The nanobody in this study covered a largely helical face of a DUF2202 domain-containing protein, a surface where small alanines and larger hydrophobic side chains lie among acidic and basic ones. All structures and binding outcomes described here were computed predictions, not experimental measurements.

Target sequence: MSESEIEALSLALDDEYKAWSVYDQVIADFGAVRPFTSIQQAEEKHIAALVTLFDRYGLSVPVNEWPGNVPSFDSLAEACEAGVQAEIENAALYDQLLGMADNRDVIQVFTSLQQASLTKHLPAFERCTR

Starting nanobody sequence: EVQLLESGGGLVQPGGSLRLSCAASGRTLVITTQAWFRQAPGKERELVSEISLLGKTKYADSVKGRFTISRDNSKNTLYLQMNSLKPEDTAVYYCNADVAGLLLFSSYWGQGTLVTVSS

Structure prediction before any mutation:
Amino acid sequence: MSESEIEALSLALDDEYKAWSVYDQVIADFGAVRPFTSIQQAEEKHIAALVTLFDRYGLSVPVNEWPGNVPSFDSLAEACEAGVQAEIENAALYDQLLGMADNRDVIQVFTSLQQASLTKHLPAFERCTR
Amino acid sequence: EVQLLESGGGLVQPGGSLRLSCAASGRTLVITTQAWFRQAPGKERELVSEISLLGKTKYADSVKGRFTISRDNSKNTLYLQMNSLKPEDTAVYYCNADVAGLLLFSSYWGQGTLVTVSS
């Protein structure tokens, strides 16, 4: 696996860690409210898929350093808007990372995670901004 | 394949404590959500507690404050500390683990360990 592809895996995992941690902070502050609870569970699955790639290629899995280092929000409305922005940025990141991927299994995971952000998470957060 | 083996069940008086263990073995796969379920005679299996890949815990209302889920990833072992046990906690306790592939998940179950709370 090339150094470029290893960097792409690390950036993907870091972004999924960040999303999980931001949503965890929202749940801690406002309770177990949708869509944060269901999307956080989906982020766990995304993280598991990326960790599986790290394991497959004999790479050390970076630790999540985002807990305690993420913003908090004054209201659920602000949190929902942040969720929209985070999912847009996540999908845009995967466009860049797909240009760095060479292995079919990496491309498959990146594509699947990007589609989840665009087709499931983003619409869910958009609904909660109303 | 992942194999799960529970231990630590037994007979205990009301108000007592037990610690259940679940040792995972088999092929190296990414274990994600791990959980304890229980099934009392004549009842459906119910979730007792779970712990996510990143350590987020959840408890059934009936056990909250009395039971604590934890794990030791270096030993591939899941624990349930059960305090202030009541007769209604009597059940077979099952260990459950979700295992990730790339985009597929499988769920594995242990054989169960019996907990009896009786005076």
């Amino acid at each position: 696996m090339s150094e470029s592809e290893i960097e792409a895996l690390s950036l993907a995992l870091d972004d999924e860690y960040k999303a999980w941690s931001v949503y965890d902070q929202v749940i801690a502050d406002f309770g177990a409210v949708r869509p944060f609870t269901s999307i956080q569970q989906a982020e766990e699955k995304h993280i598991a898929a990326l960790v599986t790639l790290f394991d497959r290629y004999g790479l050390s899995v970076p630790v999540n350093e985002w807990p305690g280092n993420v913003p908090s929000f004054d209201s659920l409305a602000e949190a929902c808007e942040a969720g929209v922005q985070a999912e847009i940025e996540n999908a845009a990141l995967y466009d860049q990372l797909l240009g760095m991927a060479d292995n079919r299994d990496v491309i498959q995971v990146f594509t699947s995670l990007q589609q989840a952000s665009l087709t499931k998470h983003l619409p869910a957060f958009e609904r909660c901004t109303r | 394949e992942v194999q799960l083996l529970e231990s630590g069940g037994g007979l205990v008086q009301p108000g007592g404590s037990l610690r259940l263990s679940c040792a995972a073995s088999g092929r190296t796969l990414v274990i994600t959500t791990q959980a304890w379920f229980r099934q009392a005679p004549g009842k459906e299996r119910e979730l007792v507690s779970e712990i996510s890949l990143l350590g987020k815990t959840k408890y059934a209302d009936s056990v909250k404050g009395r039971f604590t889920i934890s794990r030791d990833n270096s030993k591939n072992t899941l624990y349930l500390q059960m305090n202030s046990l009541k007769p209604e906690d009597t059940a077979v306790y099952y260990c459950n683990a979700d295992v990730a592939g790339l985009l597929l998940f499988s769920s594995y179950w242990g054989q169960g360990t019996l907990v009896t709370v009786s005076s």

Residues are numbered sequentially along each chain, not by an antibody scheme. In the starting model, the nanobody's CDR1 rested on target Val51 and Thr52, and CDR2 gathered around target Trp20, Asp24, Gln40 and Glu44. CDR3 spread from target Lys45 across Arg56 to Val109 and Ser112. Each mutant was made from the current lead, the best design so far, and compared with it.

## Mutant 1: L103Y

The CDR3 mutation L103Y scored far below the starting design. Leu103 had packed against target Gln108 and Ser112, but with tyrosine there the nanobody could not be placed reliably on the target. A rigid ring with a polar tip may have been a poor substitute for the compact leucine.

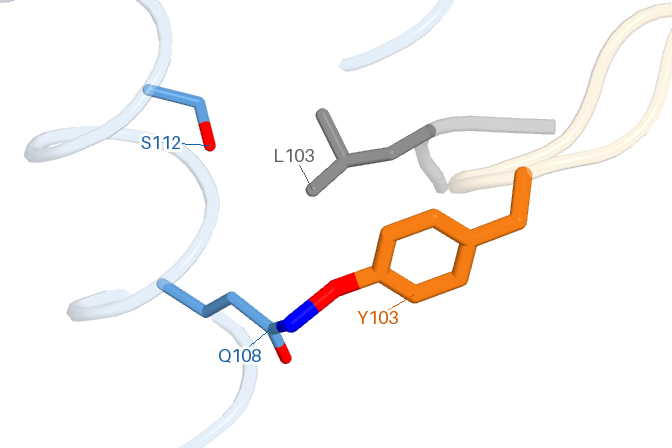
L103Y is shown beside target Gln108 and Ser112, with the old side chain gray, the new one orange and target residues blue. Dashes in these pictures mark polar contacts in a single prediction; the text follows the consensus of the predictions, so the two can differ.

## Mutant 2: A100L

The calculation strongly disfavored A100L, also in CDR3. Ala100 had only grazed target Ala48 and Thr52, and the leucine mutant yielded no trustworthy binding mode. Light contact need not mean spare room: the methyl group may have occupied a gap too shallow for a branched chain.

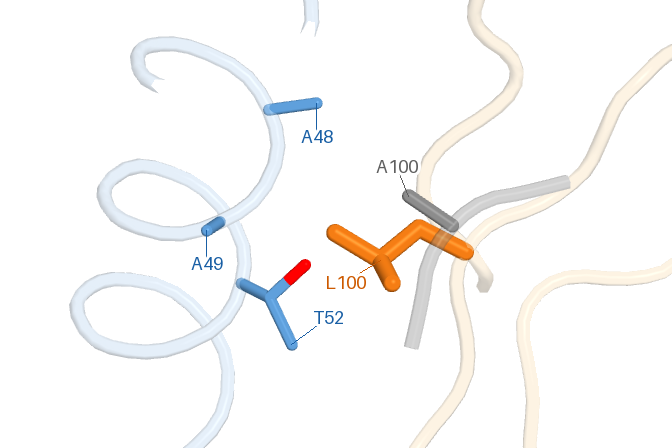
A100L is laid onto the starting pose near target Ala48, Ala49 and Thr52.

## Mutant 3: V30Y

With V30Y in CDR1, predicted affinity was far lower. Val30 had rested against target Val51 and Thr52, a natural match for a small nonpolar side chain. The tyrosine mutant's position on the target was uncertain, so crowding by the ring was only a possible explanation.

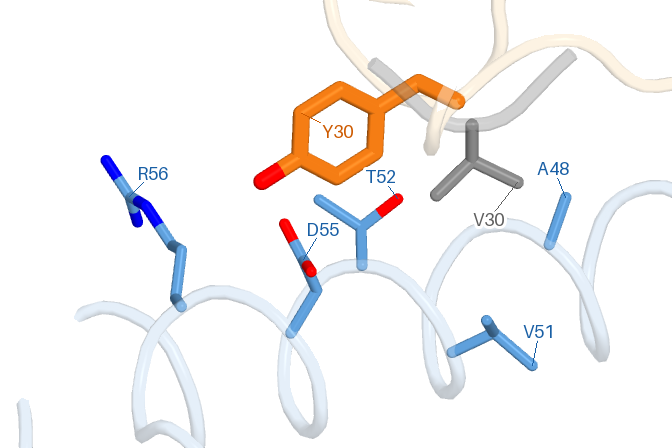
V30Y is superimposed on the starting pose with target Ala48, Val51, Thr52, Asp55 and Arg56.

## Mutant 4: L103M

L103M scored far below the starting design. Methionine is hydrophobic and close to leucine in size, yet the packing on target Gln108 and Ser112 gave way to a complex that could not be modelled with confidence. Since tyrosine had fared the same, leucine's branched shape may have mattered more than hydrophobicity alone.

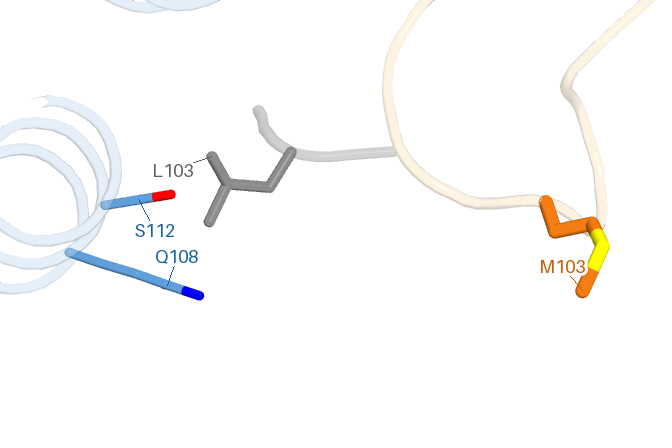
L103M is overlaid on the starting pose beside target Gln108 and Ser112.

## Mutant 5: D98E

The CDR3 mutation D98E was strongly favored by the calculation and became the current lead. Neither aspartate nor glutamate made a persistent contact with the target, so the contacts did not explain the gain. Glutamate carries the same charge on a chain one methylene longer, which might have altered the loop's conformation or its longer-range electrostatics.

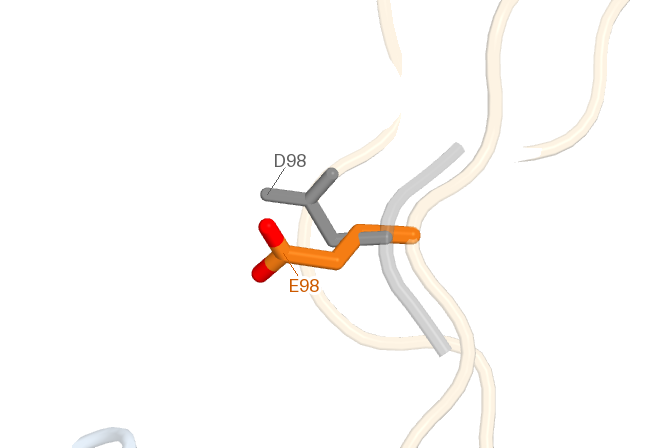
D98E is shown alone, with no target residue close enough to be drawn.

## Mutant 6: T32N

T32N in CDR1 left predicted affinity essentially unchanged. Thr32 had brushed target Ala48, and asparagine added only faint contact with Glu44 and Lys45. Nanobody Val30 gained packing on Ala48, while nanobody Leu53 and Leu54 lost their backbone hydrogen bonds to Glu44, and Leu54 its packing there. These shifts brought no net benefit, and threonine was kept.

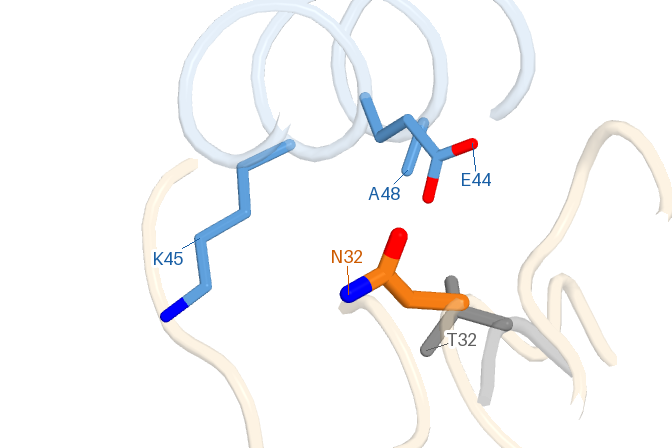
T32N is shown near target Glu44, Lys45 and Ala48.

## Mutant 7: L54M

L54M in CDR2 scored above the current lead and was carried forward alongside D98E. Leucine had packed on target Trp20 and Glu44 and made a backbone hydrogen bond to Glu44. Methionine preserved these interactions and also reached target Tyr17, Ile47 and Asn64. Its long, unbranched chain probably followed this partly aromatic surface more closely, and its polarizable sulfur is well suited to lying near rings.

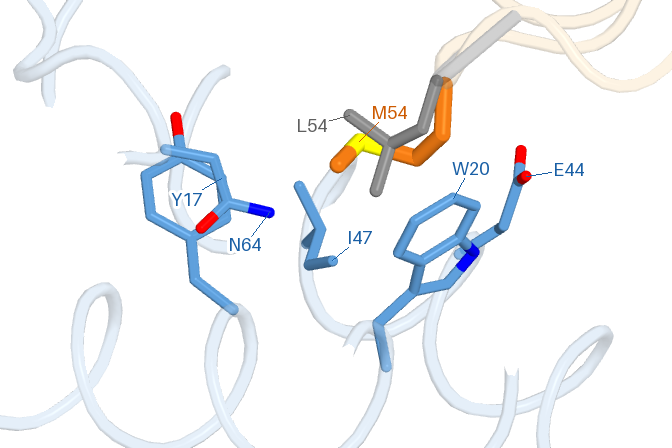
L54M is shown among target Tyr17, Trp20, Glu44, Ile47 and Asn64.

## Mutant 8: L53H

Predicted affinity was far lower for the neighboring mutation L53H. Nanobody Leu53 had packed on target Ile47 and Ala48 while its backbone hydrogen-bonded to Glu44. With histidine, no dependable arrangement of the complex emerged. A flat, polar imidazole presumably suited that nonpolar patch less well than leucine did.

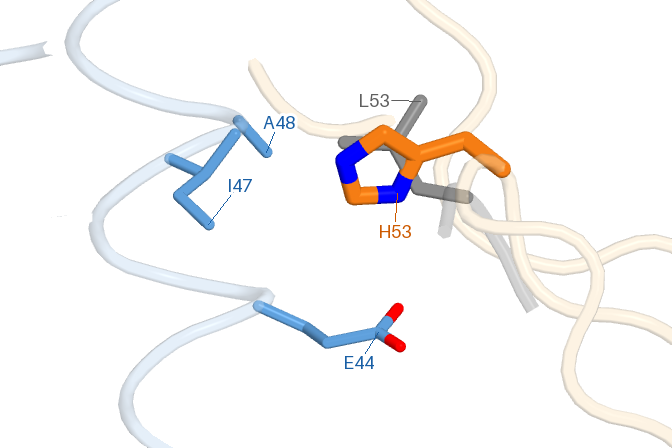
L53H is laid onto the earlier pose with target Glu44, Ile47 and Ala48.

## Mutant 9: G101D

G101D in CDR3 scored far above the current lead and joined D98E and L54M in the new one. Gly101 had scarcely met target Thr52, whereas aspartate formed a salt bridge with target Arg56.

The surrounding loop also settled differently. Nanobody Glu98 now formed a salt bridge with target Lys45, and nanobody Leu102 exchanged its packing on target Thr52 for a backbone hydrogen bond. Nanobody Leu103 left target Gln108 and Ser112 for Ala49. The gain plausibly came from pairing an acidic loop with basic target residues, although the new bridge at Asp101 could not be separated from the rearrangement that accompanied it.

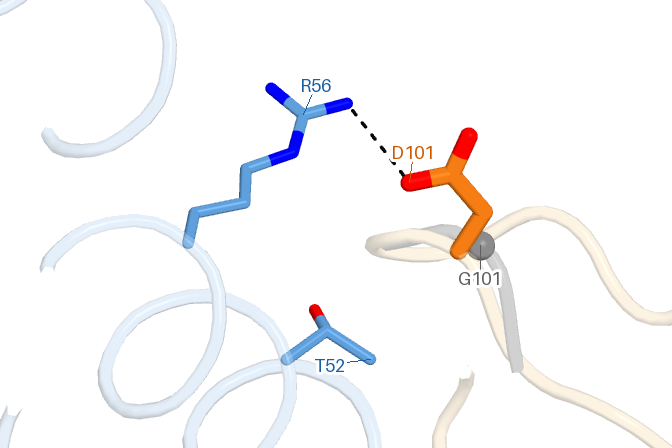
G101D is shown with target Thr52 and Arg56.

## Mutant 10: S52H

The calculation was indifferent to S52H in CDR2. Histidine hydrogen-bonded to target Glu44 just as serine had, while nanobody Leu53 traded its backbone hydrogen bond to Glu44 for packing against it. The larger side chain apparently did the same job no better, so serine stayed.

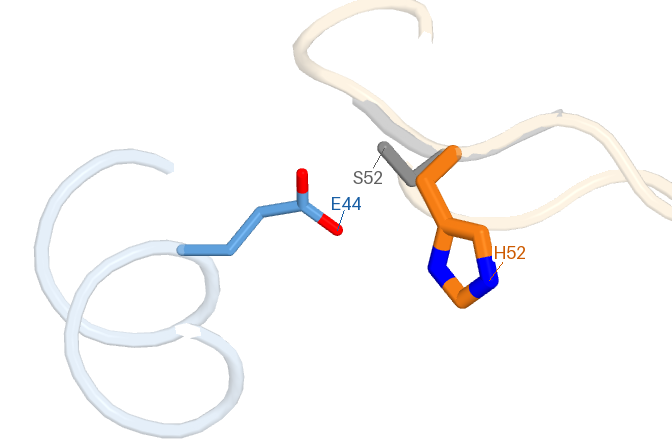
S52H is shown next to target Glu44.

## Mutant 11: T32N

Made on the lead that now carried Met54 and Asp101, T32N scored about level with it and was not kept. Asparagine again extended threonine's slight contact with target Ala48 to Glu44 and Lys45. Nanobody Thr28 and Val30 gained packing on target Asp55 and Ala48, respectively, but nanobody Leu53 lost its backbone hydrogen bond to Glu44. In both backgrounds, position 32 seemed too loosely engaged for this swap to matter.

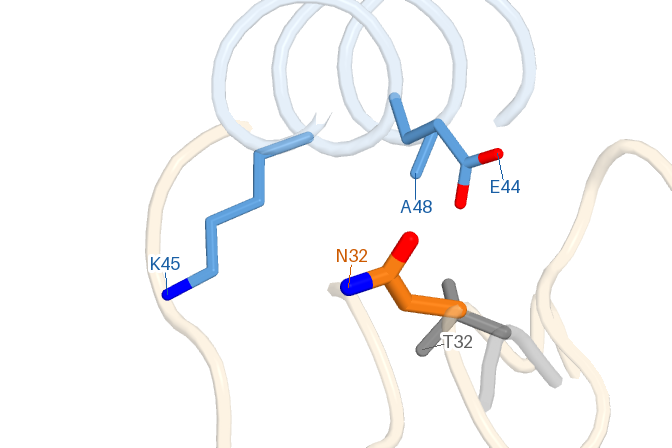
T32N is shown in the later background with target Glu44, Lys45 and Ala48.

## Mutant 12: V30Y

In this background, V30Y was disfavored by the calculation. Tyrosine kept valine's contact with target Thr52 and both packed against and hydrogen-bonded to Asp55, but it gave up Val51. Elsewhere, nanobody Leu53 lost its packing on target Ile47, and nanobody Lys56 its hydrogen bond to target Gln40. The ring may have nudged CDR2 out of place, costing more than the new hydrogen bond returned.

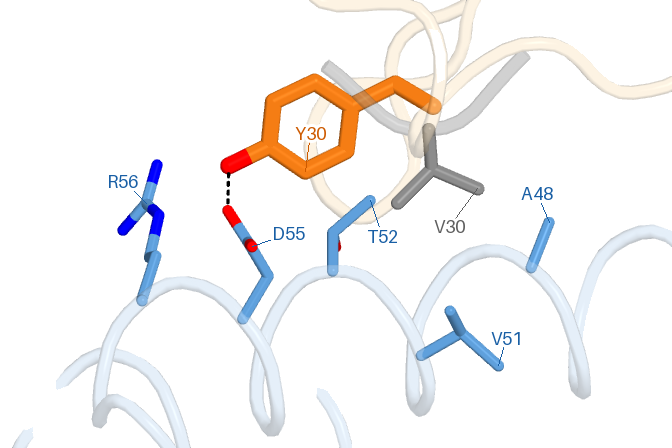
V30Y is shown with target Ala48, Val51, Thr52, Asp55 and Arg56.

## Mutant 13: S52T

Predicted affinity held steady with S52T. Threonine retained serine's hydroxyl and its hydrogen bond to target Glu44, and the added methyl group made no new contact. The current lead remained as it was.

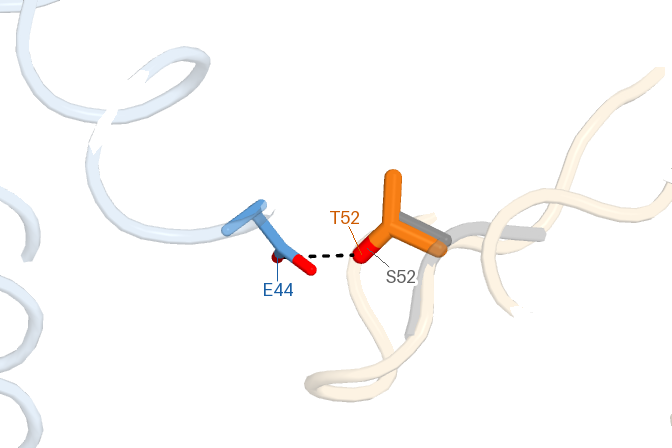
S52T is shown beside target Glu44.

## Mutant 14: A100L

A100L, made this time on the current lead, scored far below it. Where alanine had lightly met target Ala48 and Thr52, leucine packed on both and on Ala49. However, nanobody Glu98 lost its salt bridge to target Lys45, nanobody Phe105 lost its packing on Ala48, and nanobody Leu103 moved from Ala49 back to Gln108 and Ser112. The larger side chain seemed to wedge CDR3 away from the helix, in keeping with the tight fit suspected earlier.

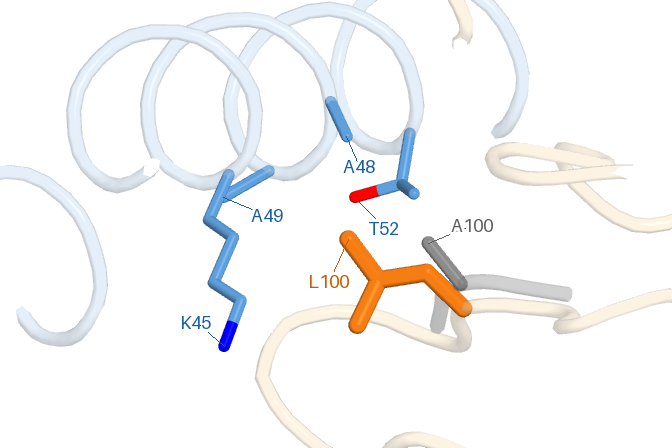
A100L is shown against target Lys45, Ala48, Ala49 and Thr52.

## Mutant 15: T28I

The CDR1 mutation T28I was neither favored nor disfavored by the calculation. Thr28 had made glancing contact with target Asp55, and isoleucine made none that lasted. At this edge of the interface, extra hydrophobicity apparently found nothing to cover, and threonine was retained.

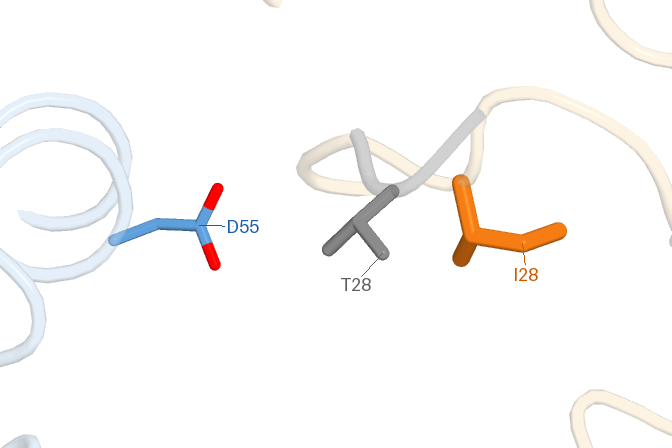
T28I is shown near target Asp55.

## Mutant 16: S52K

S52K scored about the same as the current lead and was set aside. Although lysine offered an opposite charge to target Glu44, it only packed against that residue, forming no salt bridge and losing serine's hydrogen bond. Nanobody Leu53 also shifted its packing from target Ile47 to Glu44. Together with the histidine and threonine mutants, this suggested a tolerant position whose side-chain hydrogen bond was dispensable.

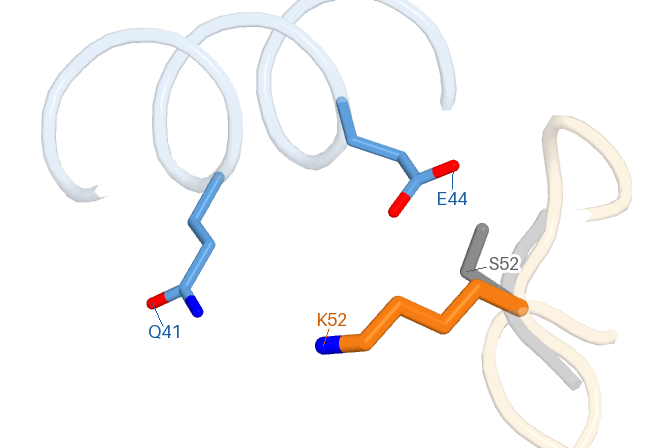
S52K is shown with target Gln41 and Glu44.

## Mutant 17: V30I

V30I made no appreciable difference to predicted affinity, so valine remained. Isoleucine preserved the packing on target Val51 and Thr52 and extended it to Asp55. The site evidently accepted an extra carbon more readily than an aromatic ring, but nonpolar contact with a charged aspartate probably offered little reward.

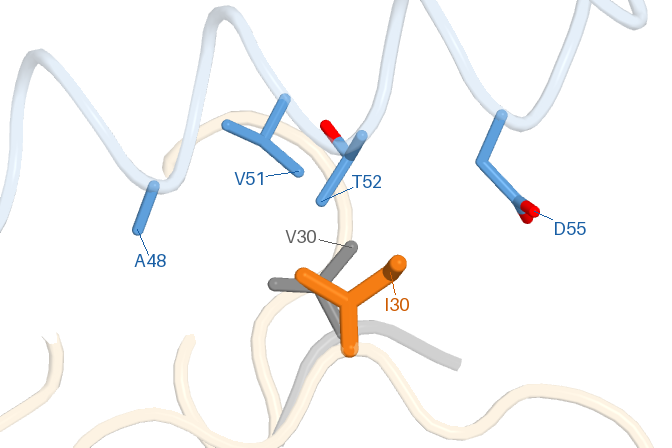
V30I is shown among target Ala48, Val51, Thr52 and Asp55.

## Mutant 18: M54Y

The calculation strongly disfavored M54Y. Tyrosine still packed on target Trp20, Glu44 and Ile47, but lost methionine's contacts with Tyr17 and Asn64 and its backbone hydrogen bond to Glu44. Nanobody Ser52 and Leu53 lost their hydrogen bonds to Glu44 as well, and Leu53 left target Ile47. The rigid ring probably could not fit where leucine and methionine had, and so unseated the surrounding loop.

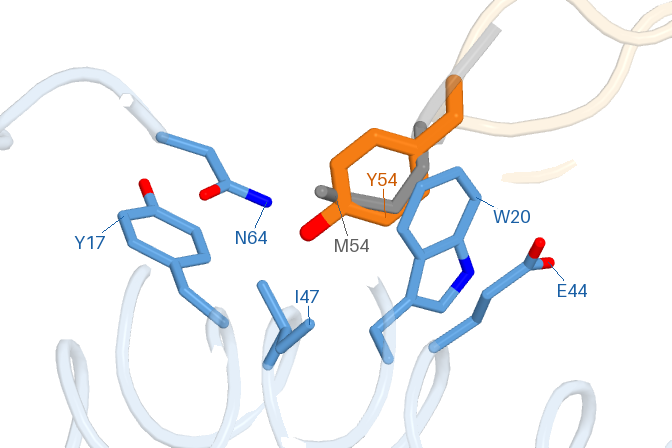
M54Y is shown with target Tyr17, Trp20, Glu44, Ile47 and Asn64.

## The final design and its target

The best design carried D98E, L54M and G101D. It scored far above the starting nanobody, and its interface was modelled with confidence.

Final sequence: EVQLLESGGGLVQPGGSLRLSCAASGRTLVITTQAWFRQAPGKERELVSEISLMGKTKYADSVKGRFTISRDNSKNTLYLQMNSLKPEDTAVYYCNAEVADLLLFSSYWGQGTLVTVSS

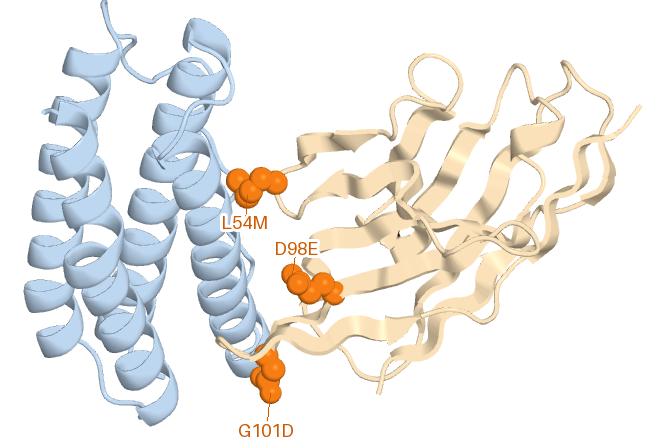
The final complex is shown with the target pale blue, the nanobody pale orange and the side chains that differ from the start as orange spheres.

In CDR2, the predictions favored a flexible hydrophobic side chain at position 54, with methionine spanning target Tyr17, Trp20, Ile47 and Asn64, and leucine at position 53 over target Ile47 and Ala48. The backbone of both nanobody residues hydrogen-bonded to target Glu44. Nanobody Lys56, which was never varied, paired with target Asp24 and hydrogen-bonded to Gln40.

In CDR3, they favored acidic side chains facing the target's basic ones, with Glu98 opposite Lys45 and Asp101 opposite Arg56, and a small residue at position 100. Leucine was preferred at position 103, though alternatives were tested only in the starting design. The unvaried nanobody Leu102 and Phe105 supplied further packing, the former on target Leu53, Arg56 and Val109 and the latter on Lys45 and Ala48.

In CDR1, valine or isoleucine suited position 30 against target Val51 and Thr52. Nanobody positions 28, 32 and 52 accepted the substitutions tried without predicted gain. The calculations argued against tyrosine at 30, 54 or 103, methionine at 103, histidine at 53 and leucine at 100. Overall, they favored closely fitted aliphatic side chains flanked by complementary charges, and disfavored added bulk that made contacts of its own at its neighbors' expense.